# Substitutions in an antibody Fv against a CDGSH iron-binding domain

A small, loop-rich protein poses an awkward chemical problem: greasy side chains, charges and exposed backbone lie close together, and a binder must cover the first while leaving partners for the others. The target here was such a protein, a CDGSH-type iron-binding zinc finger from Actinomycetota, possibly one domain of a longer chain. All structures and binding effects were computed, and none was measured.

Target: MIGPEESVTITAYPDGPLLVRGAAVIENSDGEPIPVSRRTVALCRCGLSTIKPFCDGTHKASGFRTDV

Starting Fv: VH: QVQLVQSGAEVKKPGSSVKVSCKASGGSIDDYLISWVRQAPGQGLEWMGWIVPIYSMTNYAQKFQGRVIITADESSNTAYMELNSLKSEDTAVYYCAKRNIYNPDYDSSDYNVALDIWGQGTMVTVSS VL: DIVLTQTPLSLPVSLGDQASISCRSSQSVEFAPGLYLFHWYLQKPGQSPKLLIYKVSDRFSGVPDRFSGSGSGTDFTLKISRVEAEDLGVYFCSQLSKDPTITFGAGTKLELK

The two are predicted to dock like this:
Amino acid sequence: MIGPEESVTITAYPDGPLLVRGAAVIENSDGEPIPVSRRTVALCRCGLSTIKPFCDGTHKASGFRTDV
Amino acid sequence: QVQLVQSGAEVKKPGSSVKVSCKASGGSIDDYLISWVRQAPGQGLEWMGWIVPIYSMTNYAQKFQGRVIITADESSNTAYMELNSLKSEDTAVYYCAKRNIYNPDYDSSDYNVALDIWGQGTMVTVSS
Amino acid sequence: DIVLTQTPLSLPVSLGDQASISCRSSQSVEFAPGLYLFHWYLQKPGQSPKLLIYKVSDRFSGVPDRFSGSGSGTDFTLKISRVEAEDLGVYFCSQLSKDPTITFGAGTKLELK
Repeated sequence: MIGPEESVTITAYPDGPLLVRGAAVIENSDGEPIPVSRRTVALCRCGLSTIKPFCDGTHKASGFRTDV
Repeated sequence: QVQLVQSGAEVKKPGSSVKVSCKASGGSIDDYLISWVRQAPGQGLEWMGWIVPIYSMTNYAQKFQGRVIITADESSNTAYMELNSLKSEDTAVYYCAKRNIYNPDYDSSDYNVALDIWGQGTMVTVSS
Repeated sequence: DIVLTQTPLSLPVSLGDQASISCRSSQSVEFAPGLYLFHWYLQKPGQSPKLLIYKVSDRFSGVPDRFSGSGSGTDFTLKISRVEAEDLGVYFCSQLSKDPTITFGAGTKLELK
């Protein structure tokens, strides 16, 4: 749970992933935390990542576009 | 310049296990998907599985499921492949190879989605 | 399972020849509309494979422009406009269309006549 002085931000980059910053916990489908050694996590938005739910850069390779 | 340096050749008996290391230099394994690919003598390339160390994710080819364990140690910048219950047909050169995954702190256009850097290979010989 | 069939398996050449290597898949390897995760590797004698061409036609860093790739669907071609001695070795195609499984062709050996 996030305390009053801890925040999590999710940034929807144009033509790219969702960037999660802060003390977020990403869980697998069994509710188990996925350990992540990086403070910023990139979540797939293009649907094409080979390591879902995380971004592998396929959005750049595919020319994935989003609206404004 | 990124390099992958693998552990030395091994001779093993049937039924034993082997663990091959793959140390990265010039880059962090937290930025990579690391695949293991083997090549039996005079044969082609066979994908075994991959690890994404930063997300603690692995995936294994069905043929090797239950016999292969791929791990990584981020502090030593090293990936490992362990193959259990060795048979003579496991005699091969074992390669690690990497591709970049997206790092939000480093915006780059070289996400070619291919295995762009390969280790030098590790010969594993299984004989009685 | 997707099978990549390379032809020819052996390609004898003289230096300066044009060479053409075919790779055919058992089914379409389109990963997404207009996107093929289809690559070519060269393995020189005694060496590990090295990336040559990725995404069908994009040359990897340091690969000379005498190498070109083309294709779509099930049929892919690697061409070398003027074979040099450093180009000799075994060429492998590879694909990823059904995540996570990477498959490779059996290889084409480019060798001197």

H: and L: mark the binder's heavy and light chains, each numbered sequentially, and residues without a prefix belong to the target. The starting Fv could not be placed on the target with confidence. Each mutant was made from the best design so far and compared with it.

## H:N103→T

Predicted binding was unchanged by H:N103→T in CDR-H3. The threonine only grazed R38, and the parent offered no reliable pose for comparison. The asparagine stayed.

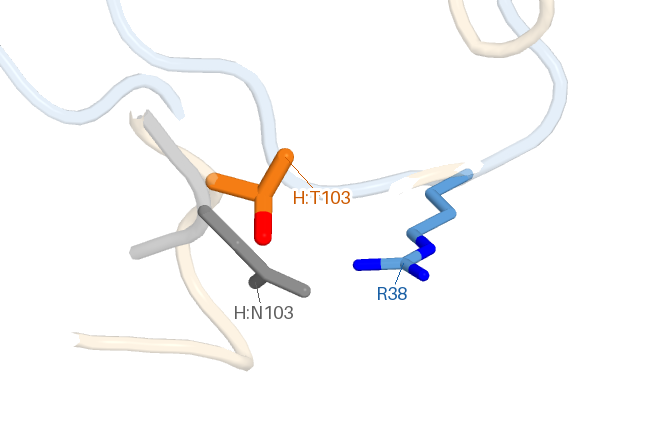
H:N103→T beside R38, with the old side chain in gray, the new one in orange and target residues in blue. Dashes in these pictures mark polar contacts in a single prediction; the text counts only contacts that most of the models share.

## H:Y111→F

Removing a CDR-H3 hydroxyl with H:Y111→F left computed binding about level. The phenyl ring lay against D56, G57 and K60, but these contacts brought no evident advantage, and tyrosine was retained.

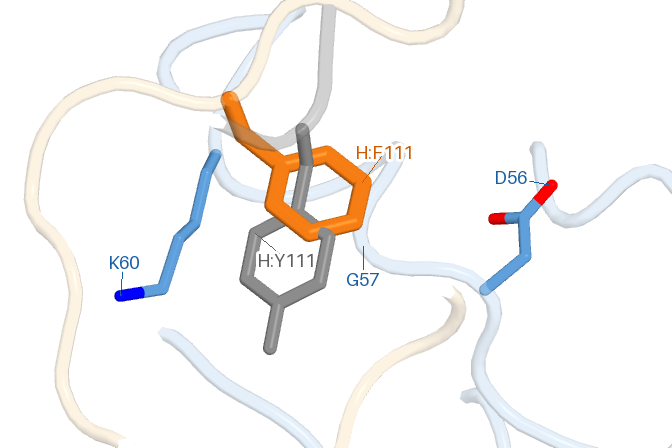
H:Y111→F with D56, G57 and K60.

## H:Y102→W

The CDR-H3 mutant H:Y102→W was expected to be a stronger binder. Where the tyrosine had no dependable placement, tryptophan settled against Y13, P17, A42, C55, G57 and H59, and its backbone hydrogen-bonded to that of D56. The larger indole probably covered enough of this patch to anchor the loop. This mutant became the best design so far.

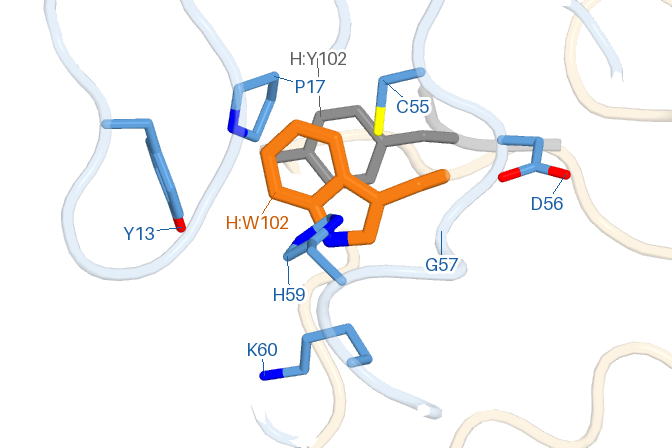
H:Y102→W among Y13, P17, C55, D56, G57, H59 and K60.

## H:D30→Q, H:S56→L and H:R99→K

Together, H:D30→Q, H:S56→L and H:R99→K made no appreciable difference to predicted binding. In CDR-H1, glutamine bonded to S37, where the aspartate's backbone had bonded to R38. In CDR-H2, leucine kept the serine's contact with P35 but lost its hydrogen bond. In CDR-H3, lysine preserved the salt bridge to D56 but not the arginine's bond to T50, while H:D110 and H:N112 picked up contacts. Gains and losses may have cancelled, and none of the substitutions was kept.

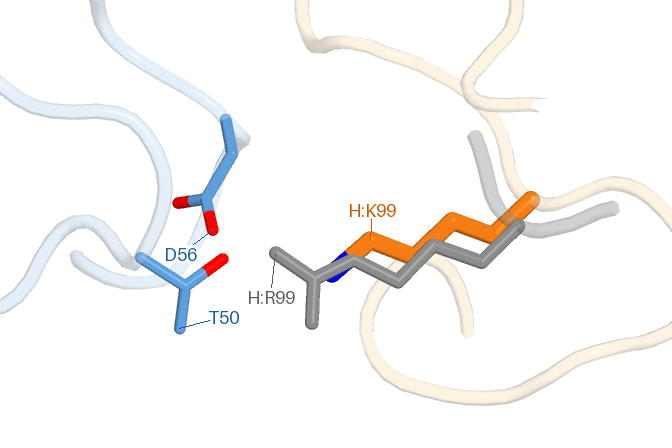
H:R99→K with T50 and D56.

## H:V52→I, H:N100→H and H:N103→Q

Computed binding went down when H:V52→I in CDR-H2 was combined with H:N100→H and H:N103→Q in CDR-H3. Position H:52 still rested on I51, and the other two still only brushed D56 and R38, respectively. Nearby, H:Y55 lost its hydrogen bond to the A42 backbone and H:I101 left I51 and D56, although H:W102 and H:D107 gained contacts. The added bulk may have displaced neighbors, but no single substitution could be blamed. All were dropped.

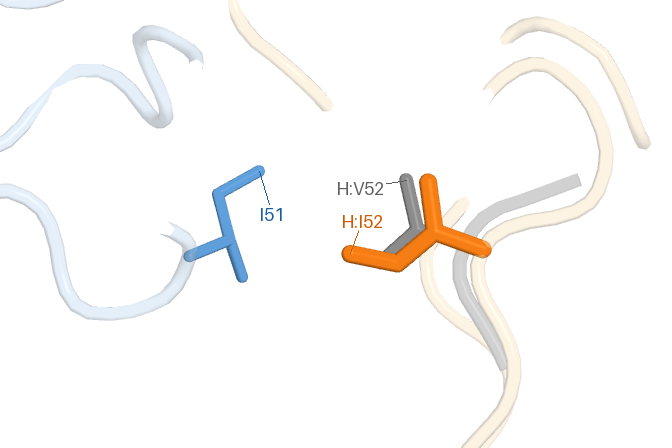
H:V52→I next to I51.

## H:I54→V

With H:I54→V in CDR-H2, predicted binding improved. Both residues made a backbone-to-backbone hydrogen bond with S37 and leaned on R38, so the contacts did not explain the gain. Valine keeps isoleucine's β-branch with one carbon fewer and may simply have fitted more easily. It was carried forward.

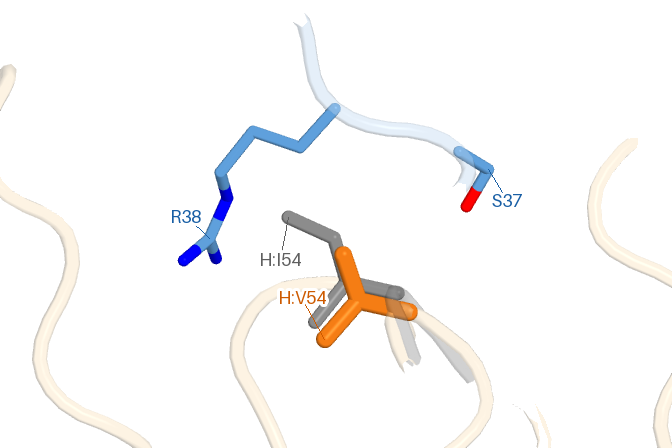
H:I54→V with S37 and R38.

## H:D107→S

The substitution H:D107→S in CDR-H3 sharply reduced predicted binding. Aspartate had hydrogen-bonded to Y13 and formed a salt bridge with K60, whereas serine made no lasting contact. H:W102 also shifted away from A42 and toward K60, and H:D105 found T40. A small, flexible residue with no hold on the target plausibly left this stretch of loop poorly positioned. Serine was rejected.

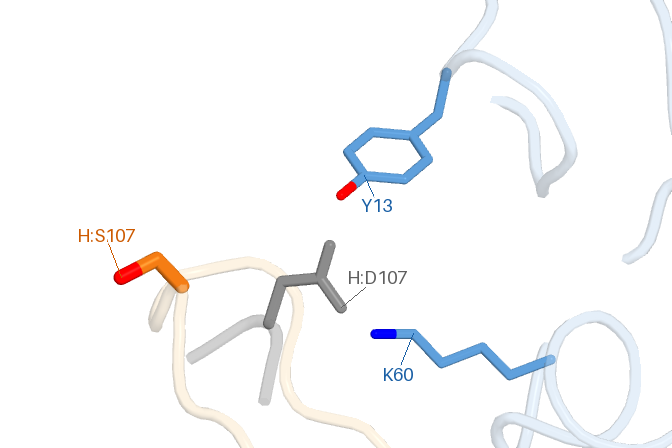
H:D107→S with Y13 and K60.

## H:Y55→M

In CDR-H2, H:Y55→M gave a mutant expected to be a weaker binder. Tyrosine had nestled among V36, I51 and F54 while hydrogen-bonding to the A42 backbone, and methionine retained only F54. The bond between H:D30 and S37 also disappeared. This hydrophobic patch with a backbone partner at its edge seemed to suit a ring with a polar tip better than a flexible thioether, and tyrosine remained.

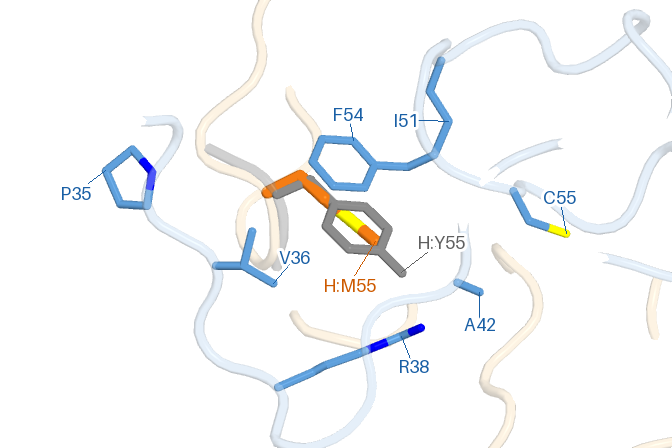
H:Y55→M with P35, V36, R38, A42, I51, F54 and C55.

## H:D107→P

Computed binding went up with H:D107→P. Proline gave up the aspartate's bond to Y13 and salt bridge to K60, but its backbone accepted a hydrogen bond from K60. H:W102 exchanged its backbone bond with D56 for close packing there. Since serine and proline both removed the charge, with opposite results, the salt bridge was evidently dispensable. Proline's ring may have held the loop in a shape that presented its carbonyl to K60. It joined the best design so far.

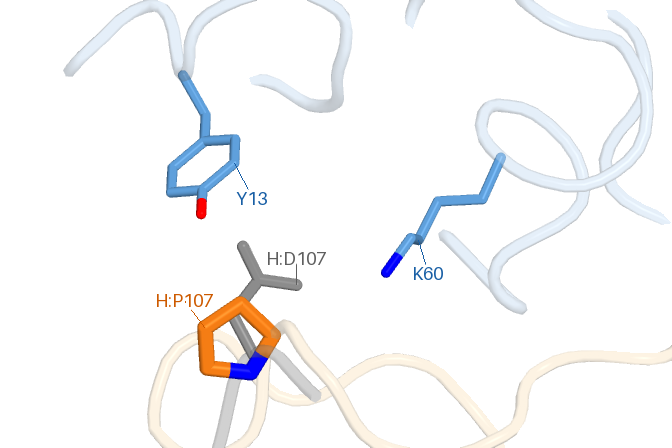
H:D107→P with Y13 and K60.

## L:L35→H

Predicted binding was reduced by L:L35→H in CDR-L1. Leucine had lain across A61 and S62 in the target's short helix. Histidine hydrogen-bonded to the backbone of both but packed only against S62, and L:K55 lost its own bond to A61. Burying a polar ring carries a desolvation cost that the new bonds may not have repaid. Leucine was kept.

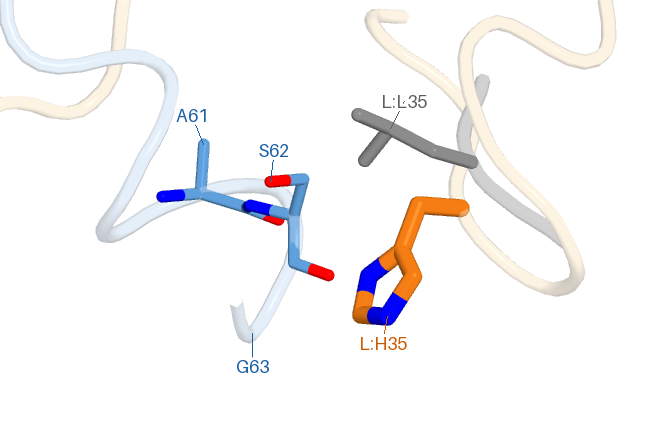
L:L35→H with A61, S62 and G63.

## H:W102→A

The H:W102→A mutant was expected to be a much weaker binder. Tryptophan had by then spanned Y13, P17, L19, A42, C55, D56, G57 and H59, with a backbone bond to R38. Alanine reached only C55. H:N103 and L:K55 also lost their contacts, and new ones from H:Y55 and H:P104 did not compensate. Taken with the earlier gain over tyrosine, this suggested that the patch needed a broad aromatic surface. Tryptophan stayed.

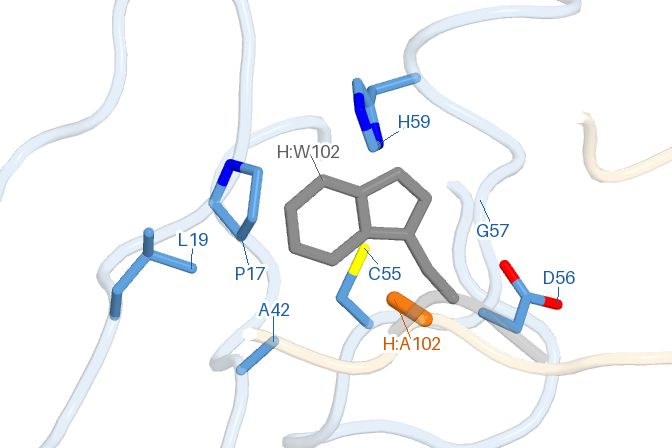
H:W102→A with P17, L19, A42, C55, D56, G57 and H59.

## H:L33→V

Shortening a CDR-H1 side chain with H:L33→V lowered computed binding. Either residue made only glancing contact with I51, so direct contacts explained little. In CDR-H3, H:I101 left D56, H:N103 left R38, and H:W102 traded its bond to R38 for bonds to C55 and H59. Leucine may have supported that loop from within the binder, and it was retained.

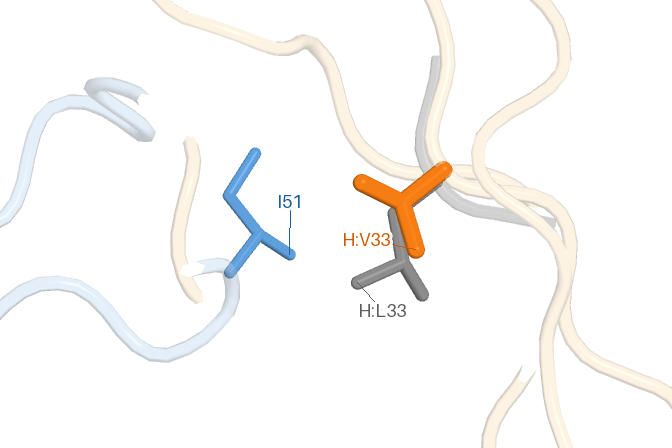
H:L33→V near I51.

## H:V113→G, L:L37→Y and L:P100→G

Predicted binding improved with the combination of H:V113→G, L:L37→Y and L:P100→G. In CDR-H3, glycine gave up the valine's contact with T58. In CDR-L1, where leucine had not steadily reached the target, tyrosine hydrogen-bonded to T58 and rested against T58 and A61. L:F31 also reached T58, while L:K55 let go of A61. The CDR-L3 glycine just skimmed T50, which proline had not reliably touched. Removing the valine may have made room for the tyrosine, but no substitution was tested alone, and all were carried forward together.

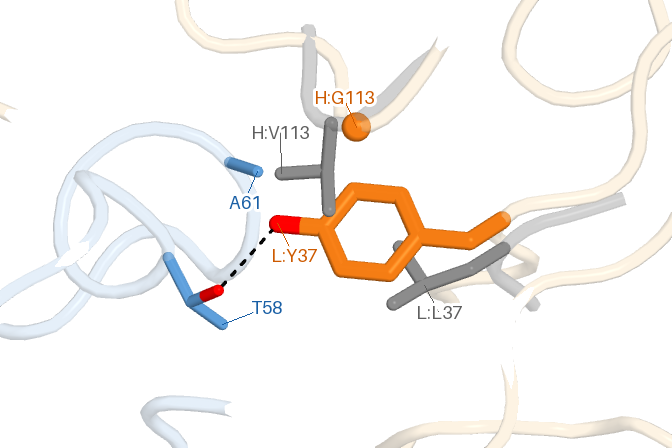
L:L37→Y and H:V113→G with T58 and A61.

## H:S108→E

Adding a charge to CDR-H3 with H:S108→E left predicted binding essentially unchanged. Serine had scarcely met K60, and glutamate formed a salt bridge with it. An exposed ion pair often gains little over the hydration it replaces, which may have applied here. The substitution was not adopted.

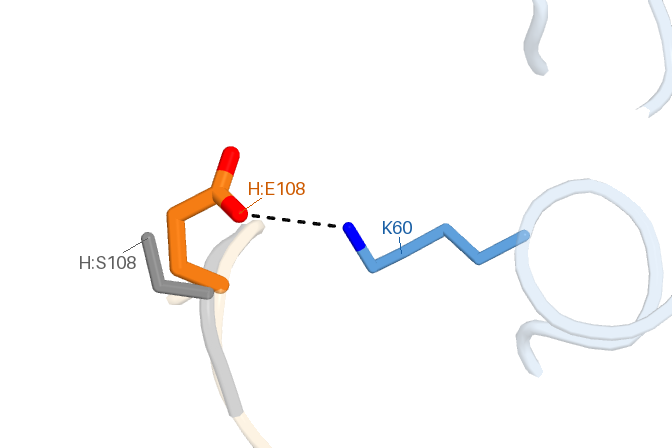
H:S108→E with K60.

## L:K98→R

Computed binding held steady with L:K98→R in CDR-L3. Lysine had brushed S49 and T50, and arginine extended this faint contact to G47 and L48. Neither appeared to grip this uncharged stretch, and lysine remained.

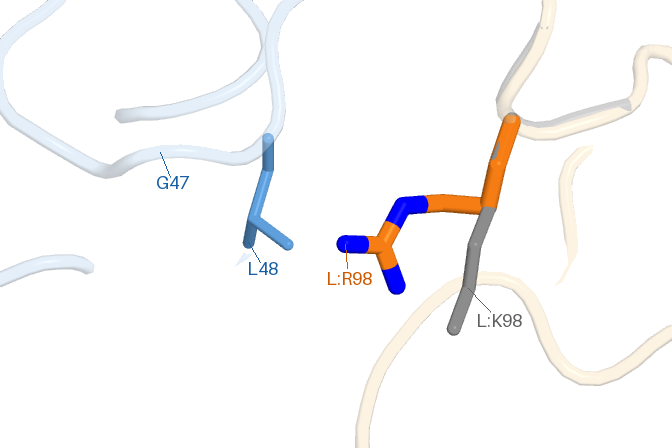
L:K98→R near G47 and L48.

## The final design

The best design overall carried H:I54→V, H:Y102→W, H:D107→P, H:V113→G, L:L37→Y and L:P100→G. It was expected to be a much stronger binder than the starting Fv, and its interface was modelled with confidence.

Final Fv: VH: QVQLVQSGAEVKKPGSSVKVSCKASGGSIDDYLISWVRQAPGQGLEWMGWIVPVYSMTNYAQKFQGRVIITADESSNTAYMELNSLKSEDTAVYYCAKRNIWNPDYPSSDYNGALDIWGQGTMVTVSS VL: DIVLTQTPLSLPVSLGDQASISCRSSQSVEFAPGLYYFHWYLQKPGQSPKLLIYKVSDRFSGVPDRFSGSGSGTDFTLKISRVEAEDLGVYFCSQLSKDGTITFGAGTKLELK

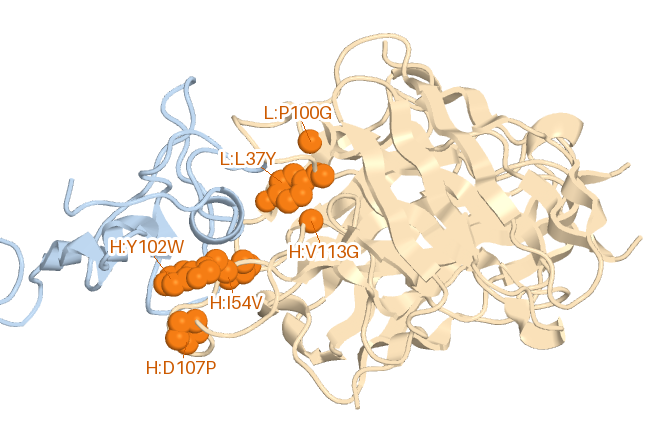
The whole final complex, with the target in pale blue, the binder in pale orange and side chains that differ from the start as orange spheres.

## What this target wants from a binder

The predictions favored two aromatic anchors: tryptophan at H:102, spread over the patch around Y13, P17, C55 and H59, and tyrosine at H:55, covering V36, I51 and F54 while bonding to the A42 backbone. Around them, they preferred a compact valine at H:54, a rigid proline at H:107 and leucine at H:33. At the target's helix they favored leucine at L:35 and, as part of a set with glycines at H:113 and L:100, tyrosine at L:37.

The final model also placed H:W50, H:V52, H:M57 and H:I101 against I51, and paired H:D31 with R38 and H:R99 with D56, though none of these was varied alone.

The predictions argued against replacing the anchors with non-aromatic residues, shortening H:L33, or putting serine at H:107 or histidine at L:35. Extra polar contacts were no guarantee of a gain: a new salt bridge to K60 left computed binding level, and it fell despite new hydrogen bonds to the helix backbone.